# Fitting a nanobody to a MarR-type helix-turn-helix protein

An arginine at the end of a helix, followed directly by a pair of loop glutamates, is the landmark of this site. The target is an HTH MarR-type domain-containing protein from Sphingomonadales, possibly just one domain of it, and the binder is a nanobody. Every structure and every change in binding described here is computed, and none is measured.

Target: MRLVKSQSDDVFLTQLDALTFRFEDVPRLLRRTIDTALDGNDLSRTQWRLLAYALREEGMTQTELARCLELERAGVGQAIDALERKQLLERTKAPGDRRVWRIVPTDKARQLVPELRETINEVYEQMFDGFLDTEVETLHGFLDRIMINLGD

Starting nanobody: QVQLVESGGGPVEAGGSLRLSCAASGRRLYLYELAWFRQAPGKEREFLSVLSSFDGTTSIADSVKGRFTMSRDPAKITVYLQMNGLKPEDTAVYYCAAALFYSRNPDYRKQYVTDWGQGTQVTVSS

Co-folded model of the target and the binder:
């Protein structure tokens, strides 16, 4: 691929390219850090996210969970299977429709909530070490503005 | 730990309005969800409202739906409870609460509270 010359020097990558690459790098590093932190609980990041949604709103269907997670139904199904084998979720039948399974957290899952929350919060404390609370709020606002500009 | 200071309570006539404030301070405030509870004499604390920082949705107790509205000022890490159409049954101590996790299941909302404010008294007279 041929590099395009710039007006100041023969540089393909600009300062804004470097900034946007950080937008791609930070989520990757965060996912890796969360995955490492969750190893002690034998959970993947996807499993943690699914469990968190199920604990937040009990009785969602697999389709509803897939929408929340923005994942394919097959991948969500695999995560539900794994969490069910770990006795953290149960599939229950909807009262009015035997073909619809609803996902409910177990008491074992509810007992894990404080530990999981602490594990994830330690990652966030590492991520934002040295930040003021107002700086975190400002960053959130900047990201919201970028999201609006790019697609909604 | 999170410190929570409620304000804005007091006496009010039936049909009136009050706006409660909860100012949060402490370390890593962005890790917490802030919620409102109340406790009438001789009763357990009752969940009223939480505004989810995750998706901006509000959960509000049926007993106060349509009369109470929760809002947040993100610049000050402050939450508000606007109370309209107050009734004598609303007389209670109102508490701000901080939780590390939010659940829409009412049976588990209080379970995840880690810090409570001292409360502010609301007294509604006829």
């Amino acid at each position: 691929m041929r590099l395009v010359k710039s007006q100041s020097d023969d540089v393909f990558l600009t300062q804004l390219d470097a900034l946007t690459f950080r937008f791609e790098d930070v989520p990757r590093l965060l996912r890796r850090t969360i995955d490492t932190a969750l190893d002690g609980n034998d959970l993947s990041r996807t499993q943690w996210r699914l469990l968190a949604y199920a604990l937040r709103e009990e009785g969602m269907t697999q389709t509803e969970l897939a929408r929340c997670l923005e994942l394919e139904r097959a991948g969500v199904g695999q995560a539900i299977d794994a969490l069910e084998r770990k006795q953290l979720l149960e599939r229950t039948k909807a009262p009015g429709d035997r073909r619809v399974w609803r996902i409910v957290p177990t008491d074992k899952a509810r007992q894990l909530v404080p530990e999981l929350r602490e594990t994830i919060n330690e990652v966030y404390e590492q991520m934002f070490d040295g930040f003021l609370d107002t700086e975190v709020e400002t960053l959130h606002g900047f990201l919201d503005r970028i999201m609006i500009n790019l697609g909604d | 730990q999170v410190q929570l200071v409620e304000s804005g309570g007091g006496p009010v006539e039936a049909g009136g309005s009050l706006r409660l404030s909860c100012a949060a301070s402490g370390r890593r405030l962005y890790l917490y969800e802030l919620a409102w509870f109340r406790q009438a004499p001789g009763k357990e604390r009752e969940f009223l409202s939480v505004l989810s920082s995750f998706d901006g949705t509000t959960s509000i107790a049926d007993s106060v739906k349509g009369r109470f509205t929760m809002s947040r000022d993100p610049a000050k890490i402050t939450v508000y409870l606007q109370m309209n159409g107050l009734k004598p049954e609303d007389t209670a101590v109102y508490y701000c609460a901080a939780a590390l996790f939010y659940s829409r299941n009412p049976d588990y909302r209080k379970q995840y509270v880690t810090d409570w404010g001292q409360g502010t008294q609301v007294t509604v007279s006829s």

Numbering runs sequentially along each chain and follows no antibody scheme. Each step makes one or more swaps in the parent sequence, the best design up to that point.

## 1. F101E and Y112L

In the binder's CDR3, Phe101 lies against the target's Leu55, Arg56 and Val113, and Tyr112 also rests on Val113. Predicted affinity after these swaps stands below the parent's, so both are dropped. No reliable pose emerges. A charge beside hydrophobic residues could be costly, as could the smaller side chain at 112.

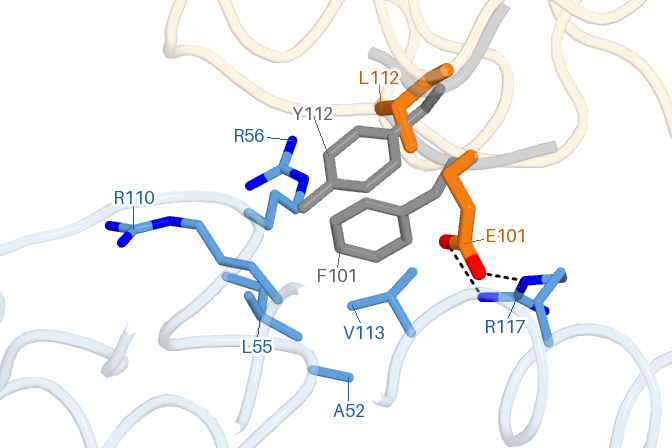
F101E and Y112L near the target's Leu55, Arg56 and Val113, with old side chains gray, new ones orange and target residues blue. Throughout, dashed lines are the polar contacts of just the one model drawn; the description keeps to bonds found in a majority of the models.

## 2. R28S, Y30S and Y102F

In CDR1, Arg28 leans on the target's Glu125 and hydrogen-bonds to its Phe128 backbone, while Tyr30 covers Phe128, Asp133 and Val136. CDR3's Tyr102 grazes the target's Arg56. Together these swaps sharply decrease predicted affinity and are discarded. The binder cannot be placed confidently. Serines probably leave much of the CDR1 patch uncovered, though Y102F may contribute.

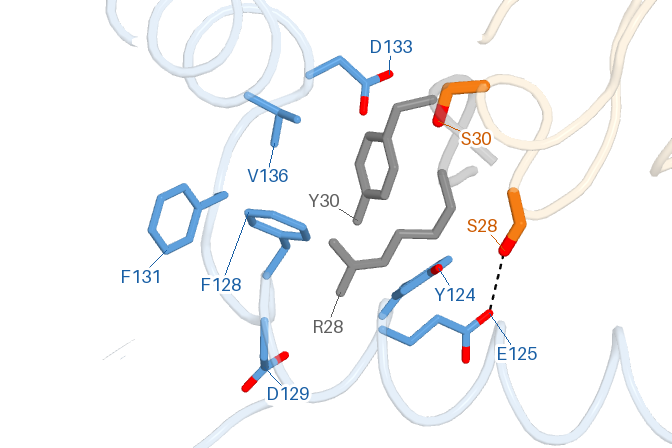
R28S and Y30S near the target's Glu125, Phe128, Asp133 and Val136.

## 3. S52E and R104L

CDR2's Ser52 hydrogen-bonds to the target's Arg56. CDR3's Arg104 pairs backbones with that arginine and salt-bridges to the target's Glu57, but brings like charges close. After both swaps, the modelled binder likely binds as before, and the parent stays. Glu52 forms a salt bridge with Arg56, and Leu104 keeps the backbone bond while shedding both the repulsion and the Glu57 bridge. Gains and losses may cancel.

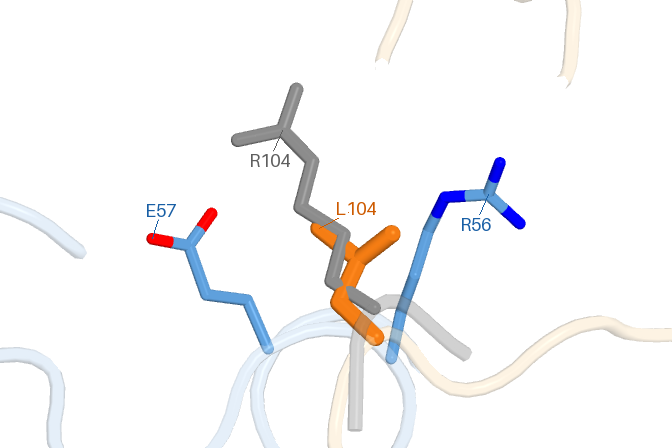
R104L beside the target's Arg56 and Glu57.

## 4. F54M

Phe54 in CDR2 rests on the target's Tyr53. Predicted affinity after F54M stands about level with the parent's, and the swap is not kept. Methionine reaches both Tyr53 and Arg56, so a flexible hydrophobic chain seems an adequate substitute for the ring.

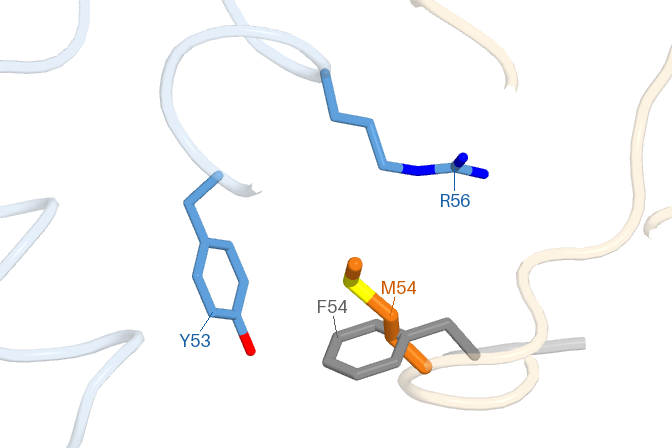
F54M with the target's Tyr53 and Arg56.

## 5. E33P and L34M

Neither Glu33 nor Leu34 of CDR1 makes steady contact with the target. These swaps do not appreciably alter computed affinity, and the parent stands. The replacements make no steady contact either. Elsewhere, binder Leu100 picks up the target's Pro114 while binder Ser52 loses its bond to Arg56, apparently an even trade.

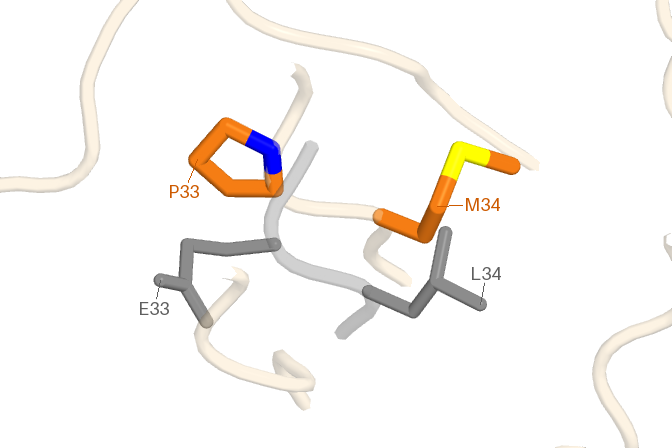
E33P and L34M, with no target residue close enough to draw.

## 6. Y102R

The binder's Tyr102 only brushes the target's Arg56. After Y102R, the binder is predicted to bind far more loosely, and the swap is rejected. There is no dependable pose to inspect, but repulsion between neighboring arginines is a plausible cause. Even a marginal contact position can be sensitive to what fills it.

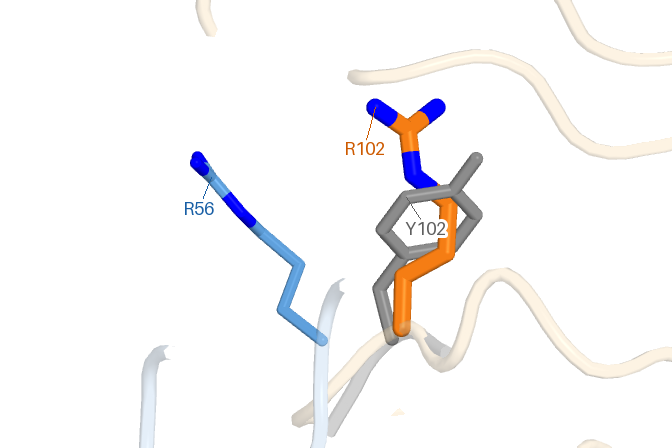
Y102R beside the target's Arg56.

## 7. Y30H and Y108A

Binder Tyr30 sits on the target's Phe128, Asp133 and Val136, and CDR3's Tyr108 lies along the target's Arg110. Predicted affinity after these swaps stands below the parent's, so neither is retained. The pose is uncertain. Histidine is smaller and more polar, and alanine removes a ring altogether, so either could cost packing.

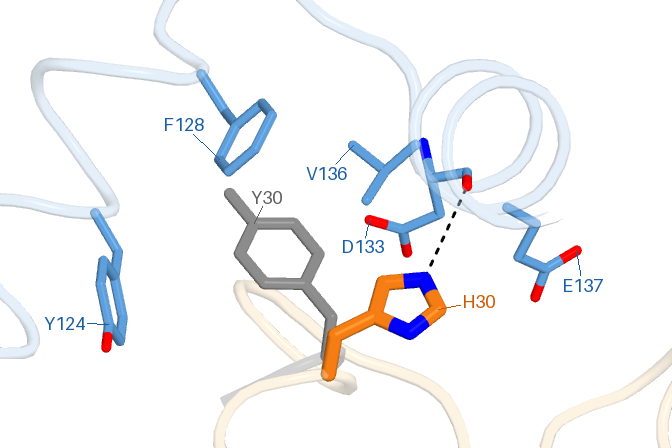
Y30H near the target's Phe128, Asp133 and Val136.

## 8. F101N

Binder Phe101 spans the target's Leu55, Arg56 and Val113. F101N leaves predicted affinity essentially unaltered, and the parent stays. Asparagine keeps only the Val113 contact, and the contacts do not explain why this costs so little. The ring seems dispensable here, which suggests that the trouble in step 1 was the charge or Y112L.

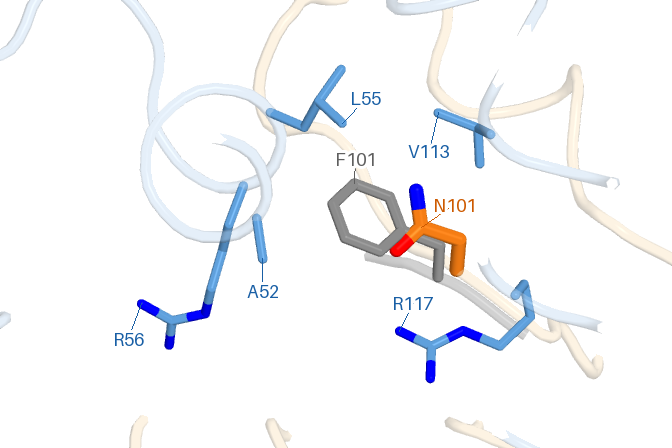
F101N near the target's Leu55, Arg56 and Val113.

## 9. S52D

The binder's Ser52 offers a neutral hydrogen bond to the target's Arg56. After S52D, the modelled binder likely binds tighter, and this becomes the parent sequence. Aspartate makes a salt bridge with Arg56, and binder Arg28 gains one with the target's Glu125. Charge pairing probably helps, although the same bridges brought no net gain in step 3, with the longer glutamate and an accompanying R104L.

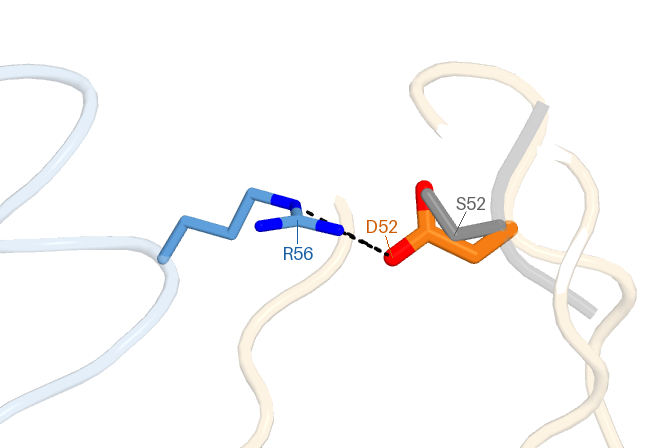
S52D beside the target's Arg56.

## 10. S103T

In this parent, CDR3's Ser103 scarcely reaches the target's Leu55. Predicted affinity after S103T stands roughly level with the parent's, so the swap is set aside. Threonine hydrogen-bonds to the Leu55 backbone, but the starting serine could do that too, so it may add little.

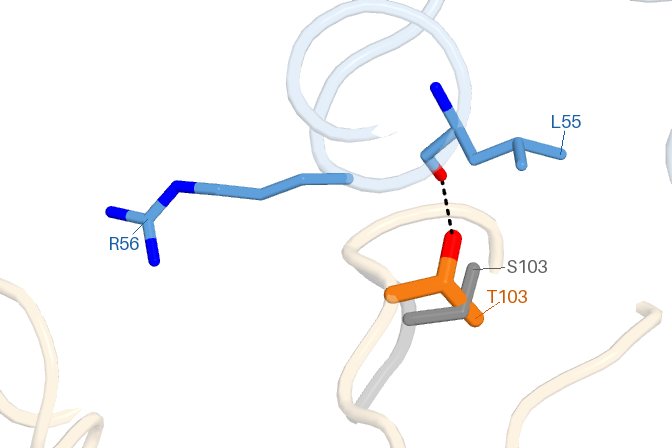
S103T with the target's Leu55 and Arg56.

## 11. L29P, L31V and R104M

In CDR1, Leu29 contacts the target's Asp133, partly through a backbone hydrogen bond, and Leu31 lies on the target's Asn121, Tyr124 and Glu125. Binder Arg104 bridges to Glu57, close to Arg56. The swaps greatly decrease predicted affinity and are dropped. No convincing pose results. Since leucine was tolerated at 104 in step 3, suspicion falls on CDR1: proline cannot donate a backbone hydrogen bond, and valine has less reach.

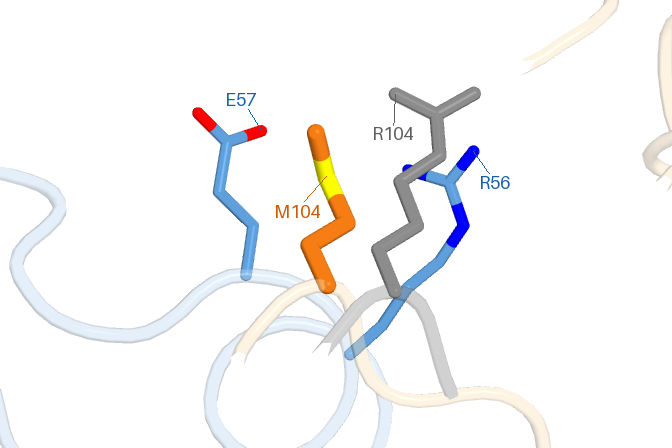
R104M beside the target's Arg56 and Glu57.

## 12. L29F, Y30F and S103T

Binder Leu29 and Tyr30 both make backbone hydrogen bonds to the target's Asp133, with Tyr30 also covering Phe128 and Val136. Binder Ser103 skims the target's Leu55. After these swaps, the binder is expected to bind tighter, and all three enter the parent sequence.

Phe29 only grazes Asp133, Phe30 lies on Asp133, Val136 and Glu137, and Thr103 bonds to the Leu55 backbone. Nearby, binder Arg27 gains salt bridges to the target's Glu118 and Glu125, while Arg28 leaves Glu125 for the Phe131 backbone. S103T alone was neutral, so a resettled CDR1 is the likelier cause, though neither phenylalanine can be credited individually.

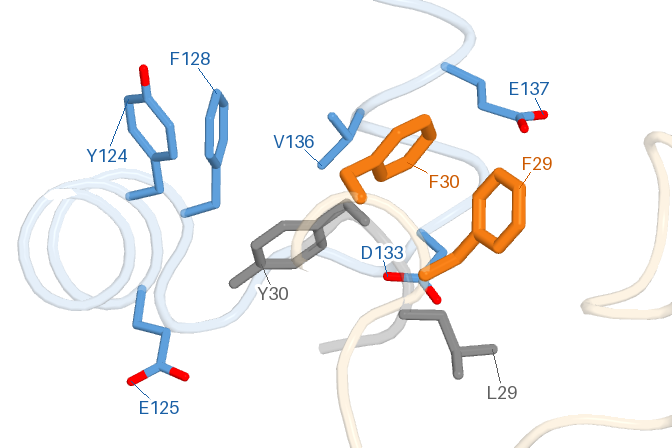
Y30F and L29F near the target's Phe128, Asp133, Val136 and Glu137.

## 13. R27L, F101Y and N105R

Binder Arg27 pairs with the target's Glu118 and Glu125, Phe101 nestles among the target's Ala52, Leu55, Arg56 and Val113, and CDR3's Asn105 hydrogen-bonds to the target's Glu58. Predicted affinity after these swaps stands far below the parent's, and none survives. Leu27 makes no steady contact, and Tyr101 shifts to the target's Arg117. Arg105 gains a bridge to Glu58 but approaches the target's Arg110, which loses a hydrogen bond from binder Tyr108. Any of these disruptions could contribute.

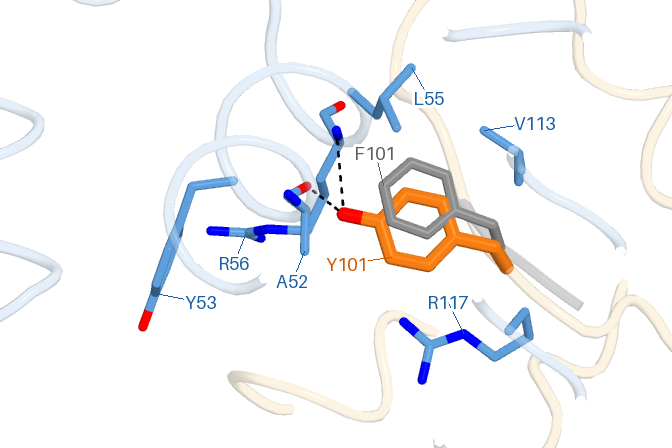
F101Y near the target's Ala52, Leu55, Arg56, Val113 and Arg117.

## 14. F54L and R104S

Binder Phe54 lies on the target's Tyr53 and Arg56, while Arg104 still bridges to Glu57 and sets its charge near Arg56. Together the swaps increase predicted affinity, giving a new parent sequence.

Leu54 moves to the target's His140, adding a backbone hydrogen bond. Ser104 keeps the backbone pairing with Arg56 and adds another bond to that backbone. Arg56 now salt-bridges to binder Glu33 instead of Asp52 and Asp55, and binder Tyr102 settles against it. Relief of crowding and repulsion may explain the gain, but the swaps cannot be separated.

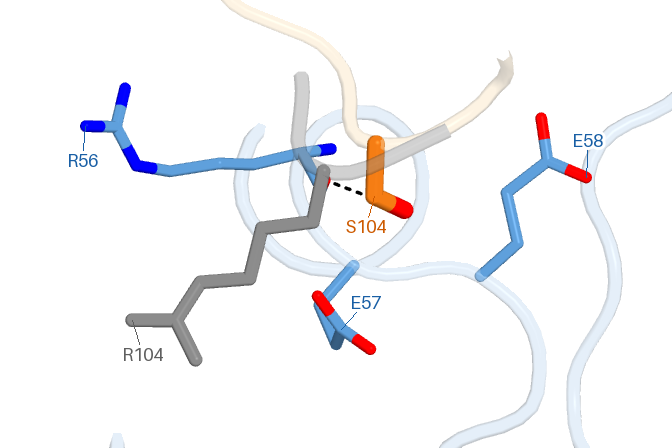
R104S beside the target's Arg56, Glu57 and Glu58.

## 15. L54I and Y108L

Binder Leu54 holds the target's His140, and Tyr108 lies along the target's Arg110 while hydrogen-bonding to Asp107. After these swaps, the modelled binder likely binds more loosely, so the parent stays. Ile54 hardly reaches His140, and Leu108 still meets Arg110 but has no hydroxyl for Asp107. Either loss could be responsible.

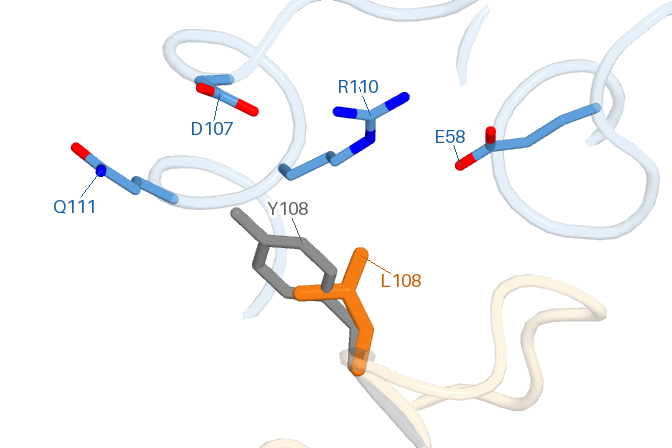
Y108L near the target's Asp107 and Arg110.

## 16. Y108E

Binder Tyr108 offers its ring to the target's Arg110 and its hydroxyl to Asp107. Predicted affinity after Y108E stands far below the parent's, and the swap is rejected. Glutamate does form a salt bridge with Arg110, but loses the Asp107 bond and probably brings its charge too near that aspartate. Tyrosine seems to suit both neighbors, consistent with steps 7 and 15.

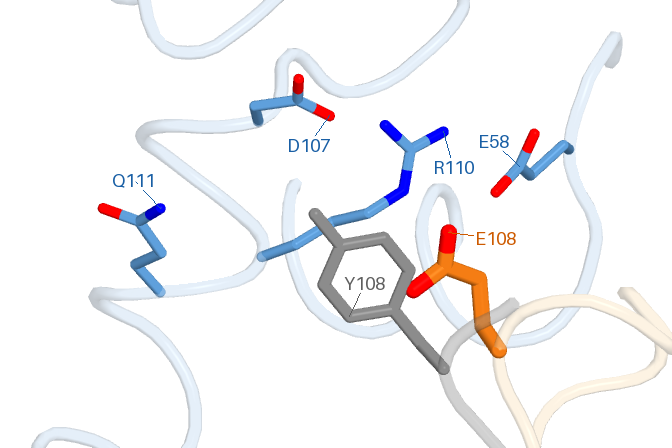
Y108E near the target's Glu58, Asp107 and Arg110.

## 17. L54F and L100F

Binder Leu54 rests on the target's His140, and CDR3's Leu100 on the target's Pro114 and Arg117. These swaps strongly decrease computed affinity and are discarded. Phe54 returns to Tyr53 and Arg56, while Phe100 adds Val113 and a backbone bond to Arg117. However, the binder's Glu33 loses Arg56, its Phe29 loses Asp133, and its Tyr112 loses a bond to the Arg110 backbone. The added bulk may shift the whole binder.

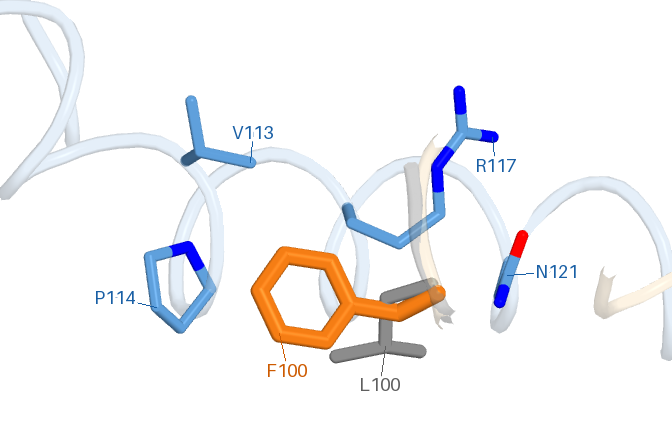
L100F near the target's Val113, Pro114 and Arg117.

## 18. D55Q and S104Y

CDR2's Asp55 lightly touches the target's His140, and binder Ser104 bonds to the Arg56 backbone and lies against Glu57. After these swaps, the binder is predicted to bind more loosely, and the parent stands. Gln55 only skims Arg56. Tyr104 keeps the backbone pairing and lies on Arg56 and Glu57, but binder Leu54 and Phe29 lose their packing on His140 and Asp133. Either swap might be displacing the loops.

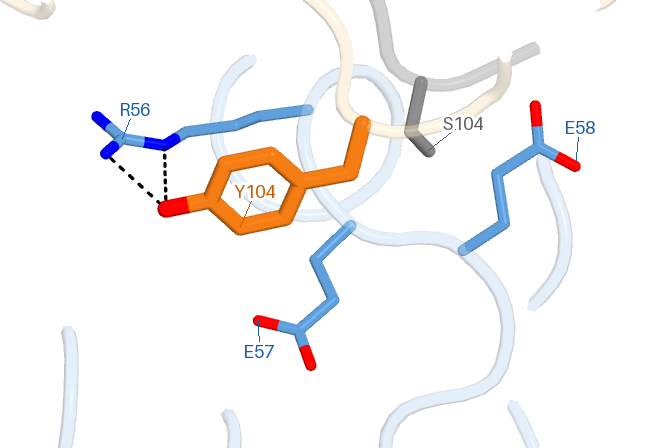
S104Y beside the target's Arg56, Glu57 and Glu58.

## What this target wants

The best design overall comes from step 14 and carries L29F, Y30F, S52D, F54L, S103T and R104S. It is predicted to bind far better than the starting nanobody, with moderate confidence in the modelled interface.

Final nanobody: QVQLVESGGGPVEAGGSLRLSCAASGRRFFLYELAWFRQAPGKEREFLSVLDSLDGTTSIADSVKGRFTMSRDPAKITVYLQMNGLKPEDTAVYYCAAALFYTSNPDYRKQYVTDWGQGTQVTVSS

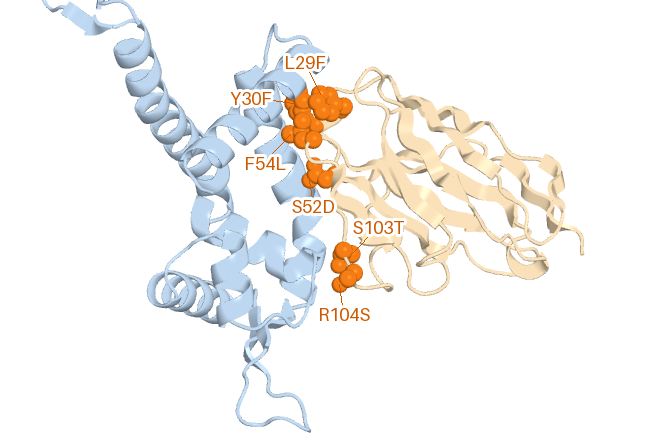
The final complex, with the target pale blue, the binder pale orange and side chains that differ from the start as orange spheres.

Around the target's Arg56, the predictions favor acidic binder residues. Aspartate at 52 helps in isolation, although Glu33 holds the final salt bridge. Small hydroxyl side chains at 103 and 104 bond to the target's Leu55 and Arg56 backbone, Tyr102 lies against Arg56, and Asn105 meets Glu58.

In CDR1, the favored design has phenylalanines at 29 and 30, together covering the target's Tyr124, Phe128, Asp133, Val136 and Glu137, with Leu31 on Asn121 and Glu125. The binder's Arg28 and framework Arg72 answer the acidic Asp133 and Glu137.

Elsewhere, the predictions favor binder Tyr108 for the target's Asp107 and Arg110, and leucines at 54 and 100 for His140 and the Pro114 and Arg117 surface. Binder Phe101 and Tyr112 cover the target's Val113, though asparagine was tolerated at 101.

The clearest things to avoid are arginine at binder position 102 and glutamate at 108. Smaller or more polar residues at 30, proline at 29 and extra bulk at 100 are also suspect, though they were tried only in combination. In these predictions, a new salt bridge guarantees little, and a charge seems to need to suit the target residues around its partner too.